Designing a nanobody against an integrase DNA-binding domain

A surface crowded with charges of both signs poses an awkward problem: each charged group that a binder buries gives up water and needs a suitable partner in return. The site here mixes arginine and lysine with acidic residues, on strands flanked by loops and a helix. It belongs to an integrase DNA-binding domain-containing protein from an uncultured Oscillibacter species.

Target: MPDKRKDSKGRTLRNDETQQPDGRYKFRYTYENGERRTVYSWKLVATDKLKDGQRGQESLREKEKRILKDLDGHIKTKRGESYS

Starting nanobody: QVQLQESGGGLVQPGGSLRLSCAASGFTVSDNHMRWYRQAPGEEREFVAFIRKYSGRTNYADSVKGRFTISRDNGKNTLYLQMNSLKPEDTAVYFCVADLYGDRDSWGQGTQVTVSS

This is the structural model for those sequences.
Amino acid sequence: MPDKRKDSKGRTLRNDETQQPDGRYKFRYTYENGERRTVYSWKLVATDKLKDGQRGQESLREKEKRILKDLDGHIKTKRGESYS
Amino acid sequence: QVQLQESGGGLVQPGGSLRLSCAASGFTVSDNHMRWYRQAPGEEREFVAFIRKYSGRTNYADSVKGRFTISRDNGKNTLYLQMNSLKPEDTAVYFCVADLYGDRDSWGQGTQVTVSS
Repeated sequence: MPDKRKDSKGRTLRNDETQQPDGRYKFRYTYENGERRTVYSWKLVATDKLKDGQRGQESLREKEKRILKDLDGHIKTKRGESYS
Repeated sequence: QVQLQESGGGLVQPGGSLRLSCAASGFTVSDNHMRWYRQAPGEEREFVAFIRKYSGRTNYADSVKGRFTISRDNGKNTLYLQMNSLKPEDTAVYFCVADLYGDRDSWGQGTQVTVSS
């Protein structure tokens, strides 16, 4: 079985999630024409604590839920924005 | 180990057809977004076709819509590109691509398609 990727706290990352060298979590997703987009957060889940000096952010997995719901809802949108 | 092996390329006259195959190992094709890209000499890689993981919804570059069809056979763990009404501008190396972990993709070695009279 392939090894599961883990974050710096030993938590299993989903296939489209990566933890960056600076500690931020990254989620990559795909629009209808194959175009990829990325969003970032210092938090994987809502209950994660931020370090001093980091701005408060919606967690990565909260952003994922919204993004995937929008894609499943068949919303044809070229927003032109990246979430971060 | 993740591996992708393309086949089915060759020389064909304009208006002809080819079916490209991409045999996958080390992962399940239907569990991943899969793509075809192509690259002509001196050009950047160009998106050709996409099939969405699980649902199998598809999308195509405008230049190939109506002529090319991406599909998969889960029993053979294989991705296909049916190319009809081929034009000289379709000449390129065609790559099978799997959207795997994080922002890292797995690419095949490519198969040459040449459309020439």

All structures and binding outcomes here are computer predictions, not measurements. Numbering runs sequentially along each chain, without an antibody scheme. Each step is compared with the parent, the best design so far, and its mutations are discarded unless stated otherwise.

1. Changing H to D at position 33, in CDR1, lowers predicted affinity. The histidine only grazes target T30, yet the variant has no reliable binding mode. So faint a contact does not explain the loss.

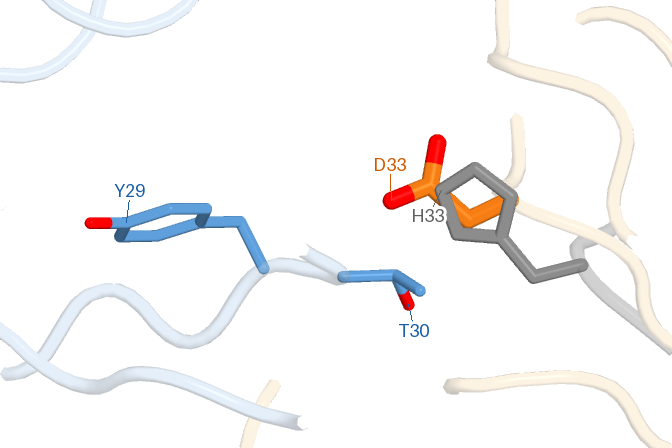
H to D at position 33 near target Y29 and T30, with the old side chain gray, the new one orange and the target blue. The close-ups each come from a single predicted structure, whose polar contacts are dashed; some don't hold up in repeat predictions, and the text doesn't count them.

2. Three CDR3 mutations, D to G at position 99, R to F at 104 and D to K at 105, give lower predicted affinity. In the parent, both aspartates form salt bridges with target R36, and D105 also pairs with target R28. Removing one charge and reversing the other probably spoils that match.

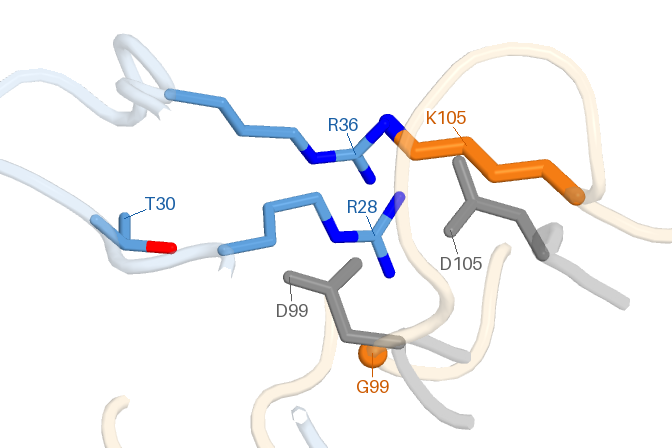
Binder mutations at 99 and 105, laid onto the parent's pose, near target R28 and R36.

3. With D to Q at position 99 alone, predicted affinity falls. Glutamine can form hydrogen bonds but cannot reproduce the salt bridge to target R36, which this parent seems to need.

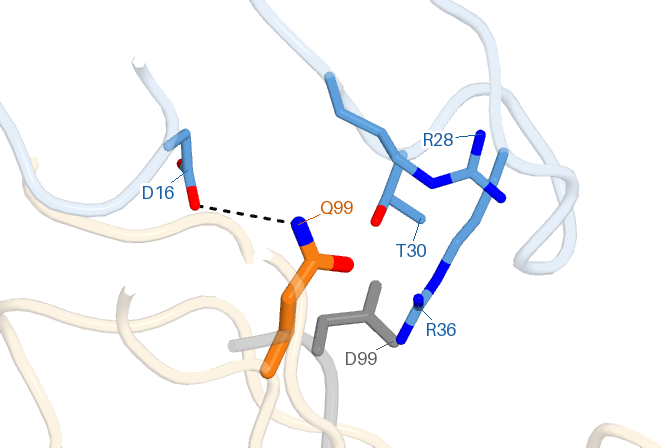
D to Q at position 99, near target R28 and R36.

4. R to E at position 104 with D to Q at 105 lowers predicted affinity. Binder R104 hardly reaches the target, whereas D105 pairs with two of its arginines. An acid next door apparently cannot stand in for it.

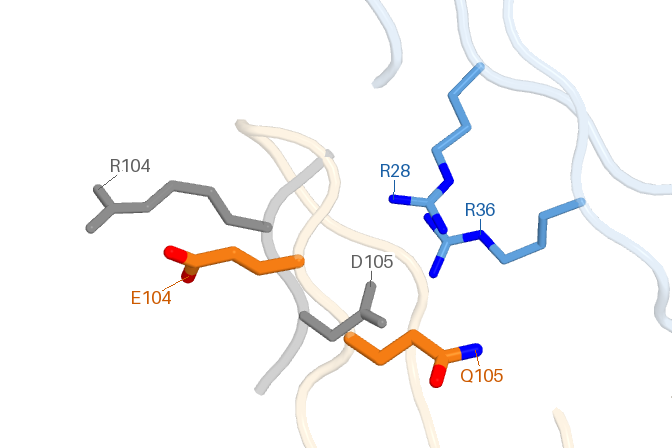
Binder mutations at 104 and 105, beside target R28 and R36.

5. Predicted affinity drops with R to L at position 35 and R to Q at 52. In the parent, R35 hydrogen-bonds to target T30 and the G34 backbone, and R52, in CDR2, to the T30 backbone. Leucine's side chain cannot make such bonds and glutamine may fall short, so either could be responsible.

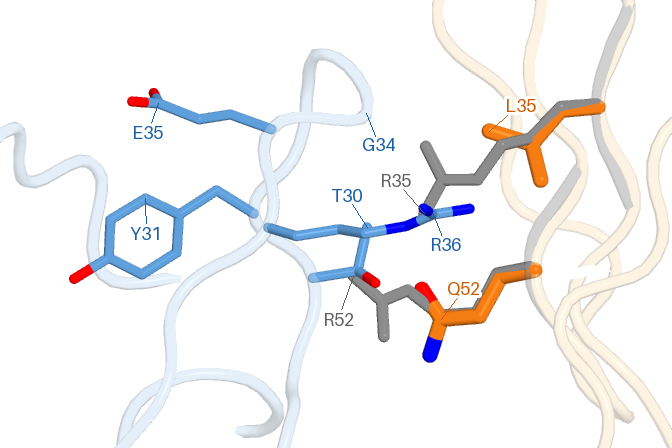
Binder mutations at 35 and 52, laid onto the parent's pose, near target T30 and G34.

6. R to K at position 35 and Y to H at 101 leave predicted affinity lower. Lysine keeps a positive charge near target R36 while offering fewer hydrogen bonds, and histidine has a smaller ring to rest against target N15. Without a dependable pose, both explanations are tentative.

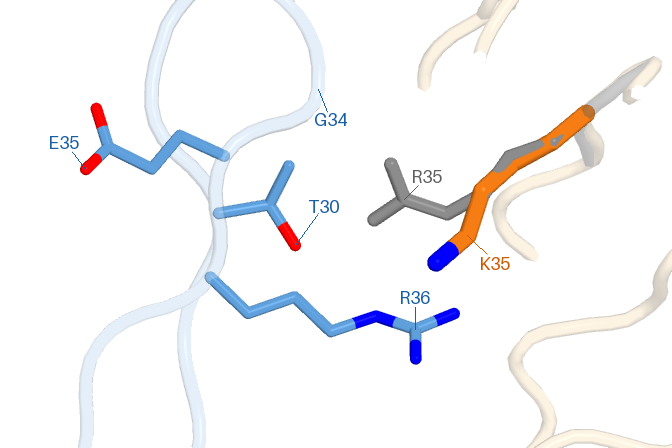
R to K at position 35, laid onto the parent's pose, near target G34 and R36.

7. For F to Y at position 50 with Y to R at 101, predicted affinity is lower. Binder F50 lies against target T30 and G34, where a hydroxyl may be hard to accommodate. Alternatively, the new arginine may be unwelcome near a basic surface.

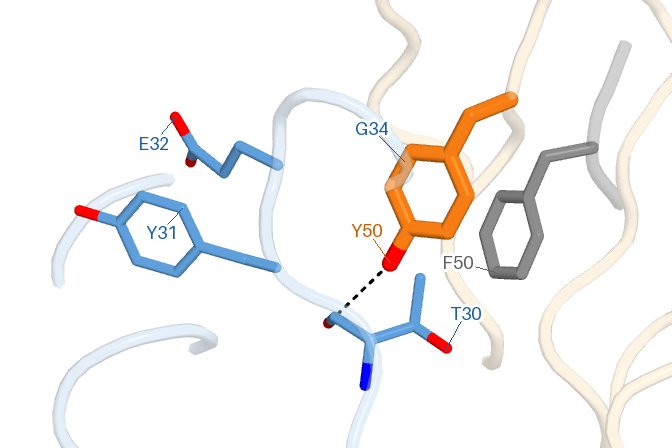
F to Y at position 50, near target T30 and G34.

8. Combining R to L at position 52 with G to Q at 102 lowers predicted affinity. Leucine cannot keep the hydrogen bond to target T30. The backbone of binder G102 bonds to target N15 and R28, a close approach that a long side chain might disturb.

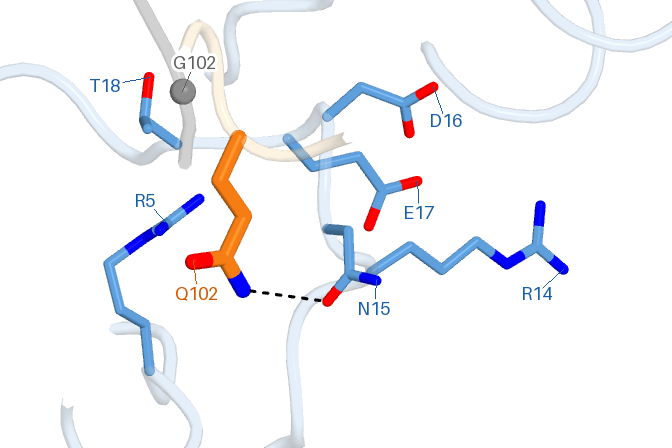
G to Q at position 102, near target R5 and R14 through T18.

9. D to I at position 103 brings predicted affinity down. The aspartate lies against target K26 and R28 and forms a salt bridge with the lysine. A hydrocarbon side chain presumably leaves that charge without a partner.

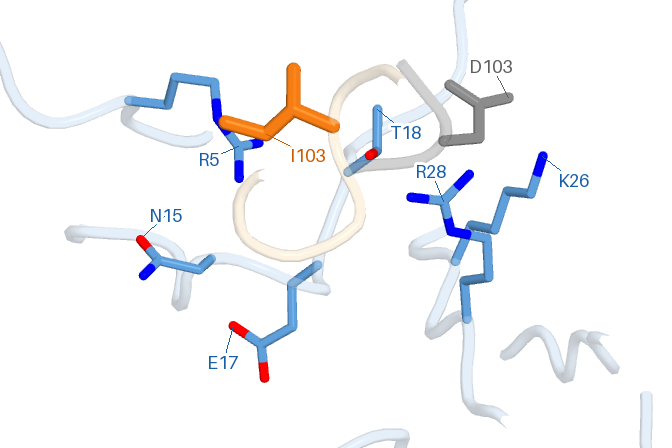
D to I at position 103, laid onto the parent's pose, near target K26 and R28.

10. With N to Y at position 32 and Y to G at 101, predicted affinity is higher. Position 32 has no steady target contact before or after, and G101 only brushes target N15 and D16. However, the backbone of binder L100 now bonds to target N15, and binder D103 trades its backbone bond to target R28 for a salt bridge. Glycine may let CDR3 settle differently, though the two mutations are not separated. Both pass into the new parent.

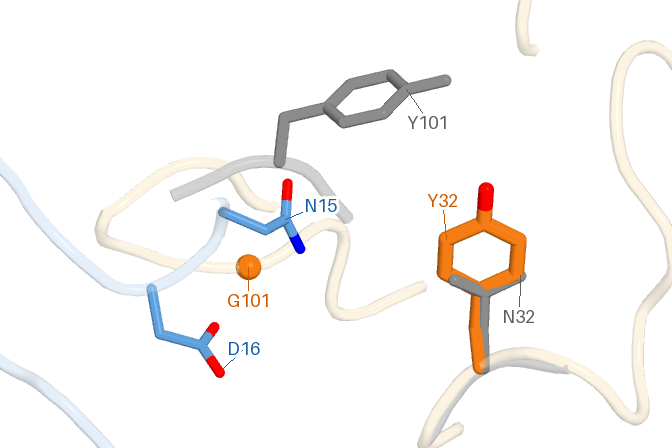
Binder mutations at 32 and 101, with the old binder laid onto the new pose, near target N15 and D16.

11. H to Q at position 33 with D to I at 103 makes predicted affinity far lower. In this parent H33 rests on target T30, and D103 bridges both target K26 and R28. Losing that double pairing is a likely cause, consistent with step 9, though position 33 may contribute.

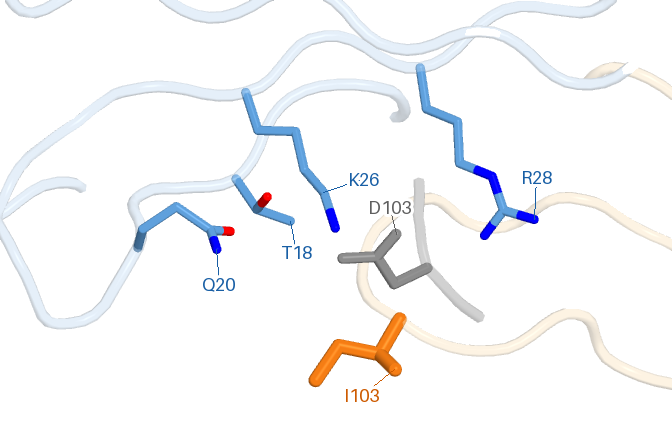
D to I at position 103, near target T18, K26 and R28.

12. Predicted affinity falls steeply with R to T at position 52, D to G at 103 and D to V at 105. The arginine bonds to the target backbone at T30 and Y31, while the acids pair with target K26, R28 and R36. None of the replacements is charged, and no convincing complex emerges.

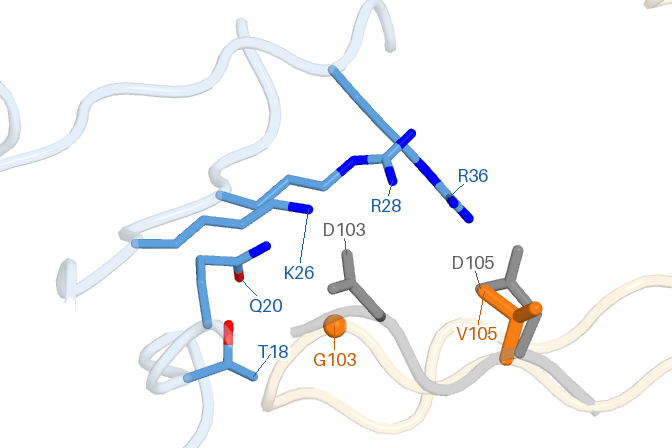
Binder mutations at 103 and 105, laid onto the parent's pose, near target K26, R28 and R36.

13. Y to K at position 54 and G to P at 102 raise predicted affinity. Proline lacks a backbone NH, and glycine's bond to target N15 disappears. In exchange, P102 nestles against target D16, E17, T18 and R28 and accepts a backbone hydrogen bond from R5, while binder G101 gains one from target R28. Position 54 makes no lasting contact, so proline is the likelier contributor. Both mutations are kept.

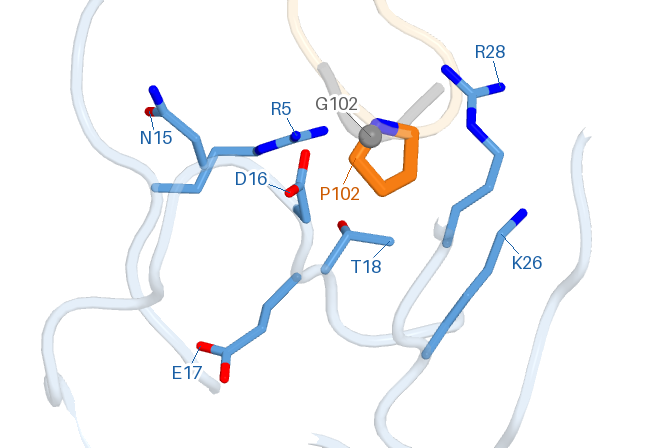
G to P at position 102, near target R5, D16, E17, T18 and R28.

14. After R to Y at position 35, predicted affinity is higher. Tyrosine preserves the hydrogen bond to the target's G34 backbone and lies against G34 and R36. Replacing a like charge beside R36 with an aromatic ring plausibly turns repulsion into favorable packing. This variant becomes the parent.

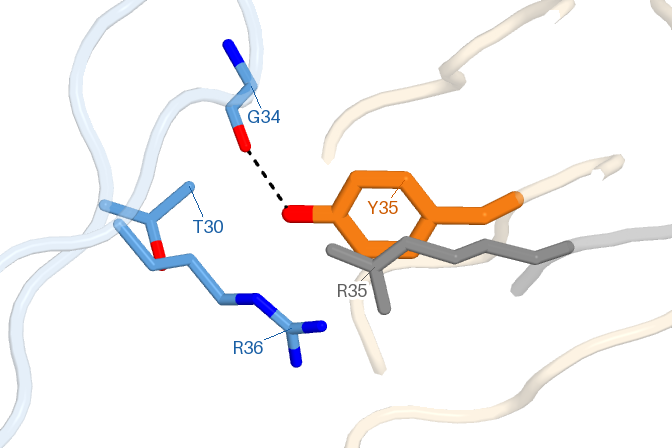
R to Y at position 35, near target T30, G34 and R36.

15. D to Q at position 99 and G to Y at 101 give much lower predicted affinity. Binder D99 by now pairs with target R28 and R36, and the G101 backbone bonds to R28. Removing the charge and adding bulk may undo this arrangement, and the variant finds no trustworthy pose.

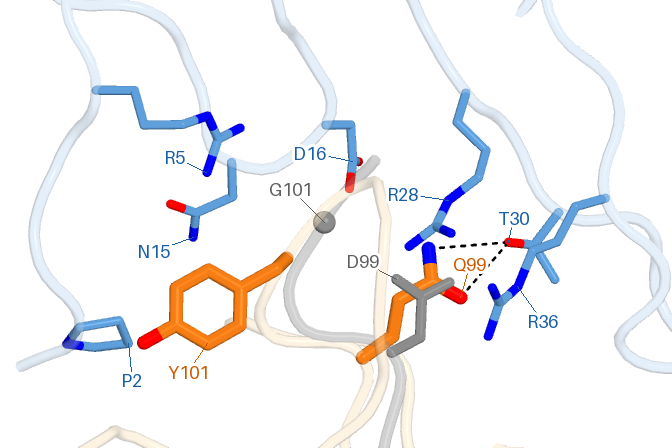
Binder mutations at 99 and 101, near target R5, R28 and R36.

16. With H to D at position 33, D to Q at 99 and G to Y at 101, predicted affinity rises, and all three are carried forward. The pose shifts. Binder Q99 hydrogen-bonds to target R36 and the R28 backbone, while Y101 bonds to the target's D3 backbone and leans on R5. Binder V2 and F27 gain contact with target P2, although Y35 lets go of target G34. Only D33 distinguishes this variant from step 15, so it makes the difference here despite merely skimming target T30. Perhaps it permits the shift, but only in a suitable background, since it is unfavorable in step 1.

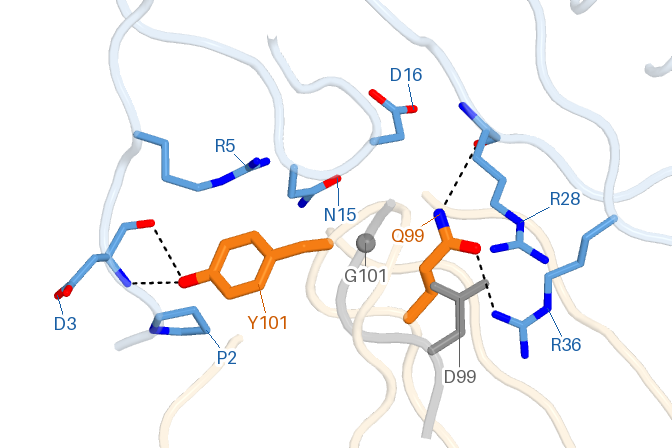
Binder mutations at 99 and 101, near target D3, R5, R28 and R36.

17. Y to V at position 32 with R to Y at 52 sharply lowers predicted affinity. In the parent, Y32 now sits against target P2 and N15. Binder R52 bonds to the target's T30 backbone, lies along helix residues L68 and L71, and forms a salt bridge with D72. Valine offers less surface and tyrosine no charge, so both may cost something.

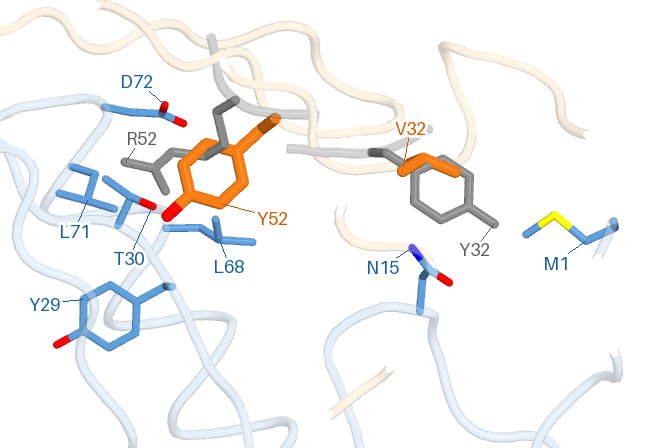
Binder mutations at 32 and 52, near target N15, T30, L68, L71 and D72.

18. Predicted affinity is far lower with F to W at position 50 and Y to R at 101. Tryptophan still contacts target T30, but R101 loses the bond to target D3 and puts a positive charge beside R5. The pose moves, breaking the hydrogen bonds from binder Y35 to target R36 and from binder R52 to target T30. Repulsion, the larger ring or both could be responsible.

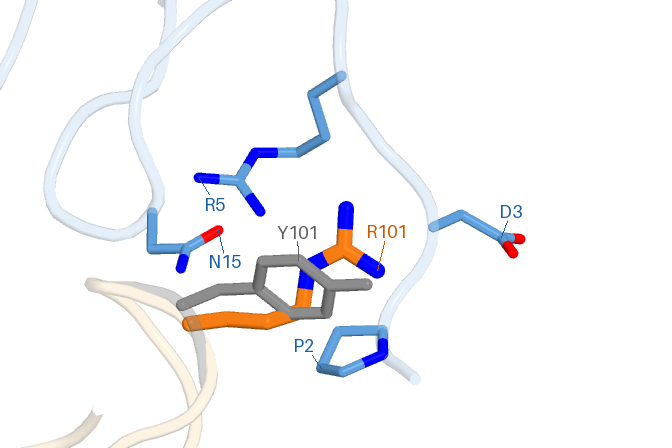
Y to R at position 101, near target P2, D3, R5 and N15.

The best design comes from step 16, with a confidently modelled interface and far higher predicted affinity than the start. It carries Y32, D33, Y35, K54, Q99 and P102, and position 101 has returned to tyrosine.

Final nanobody: QVQLQESGGGLVQPGGSLRLSCAASGFTVSDYDMYWYRQAPGEEREFVAFIRKKSGRTNYADSVKGRFTISRDNGKNTLYLQMNSLKPEDTAVYFCVAQLYPDRDSWGQGTQVTVSS

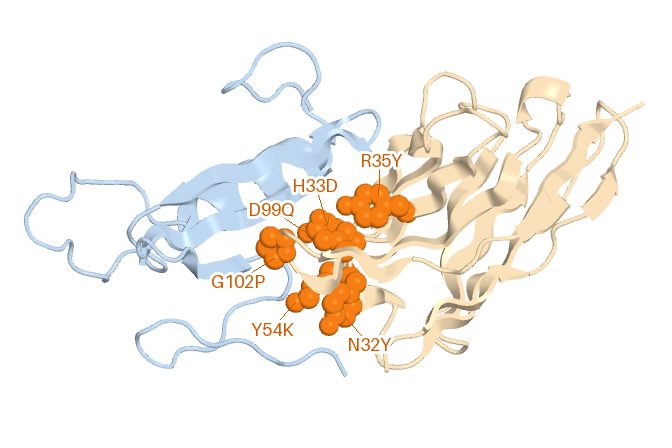
The final complex, with the target pale blue, the binder pale orange and side chains that differ from the start as orange spheres.

The predictions favor a binder that answers each charged region locally: acids at 103 and 105 for target K26 and R36, arginine at 52 for target D72 and the nearby leucines, and lysine at 53 for target D16. Rings supply much of the packing, with tyrosine at 35 against target T30 and R36, phenylalanine at 50 against T30, and proline at 102 against D16 through T18. In the final pose, binder Y32 and Y101 engage the target's N-terminal loop.

The predictions argue against stripping the acids from 103 and 105, replacing R52, or placing positive charge at 35 or 101, beside target arginines. Binder positions 33, 99 and 101 are best chosen together: among the variants tried, glutamine at 99 is favored only alongside D33 and Y101, and aspartate is otherwise preferred there.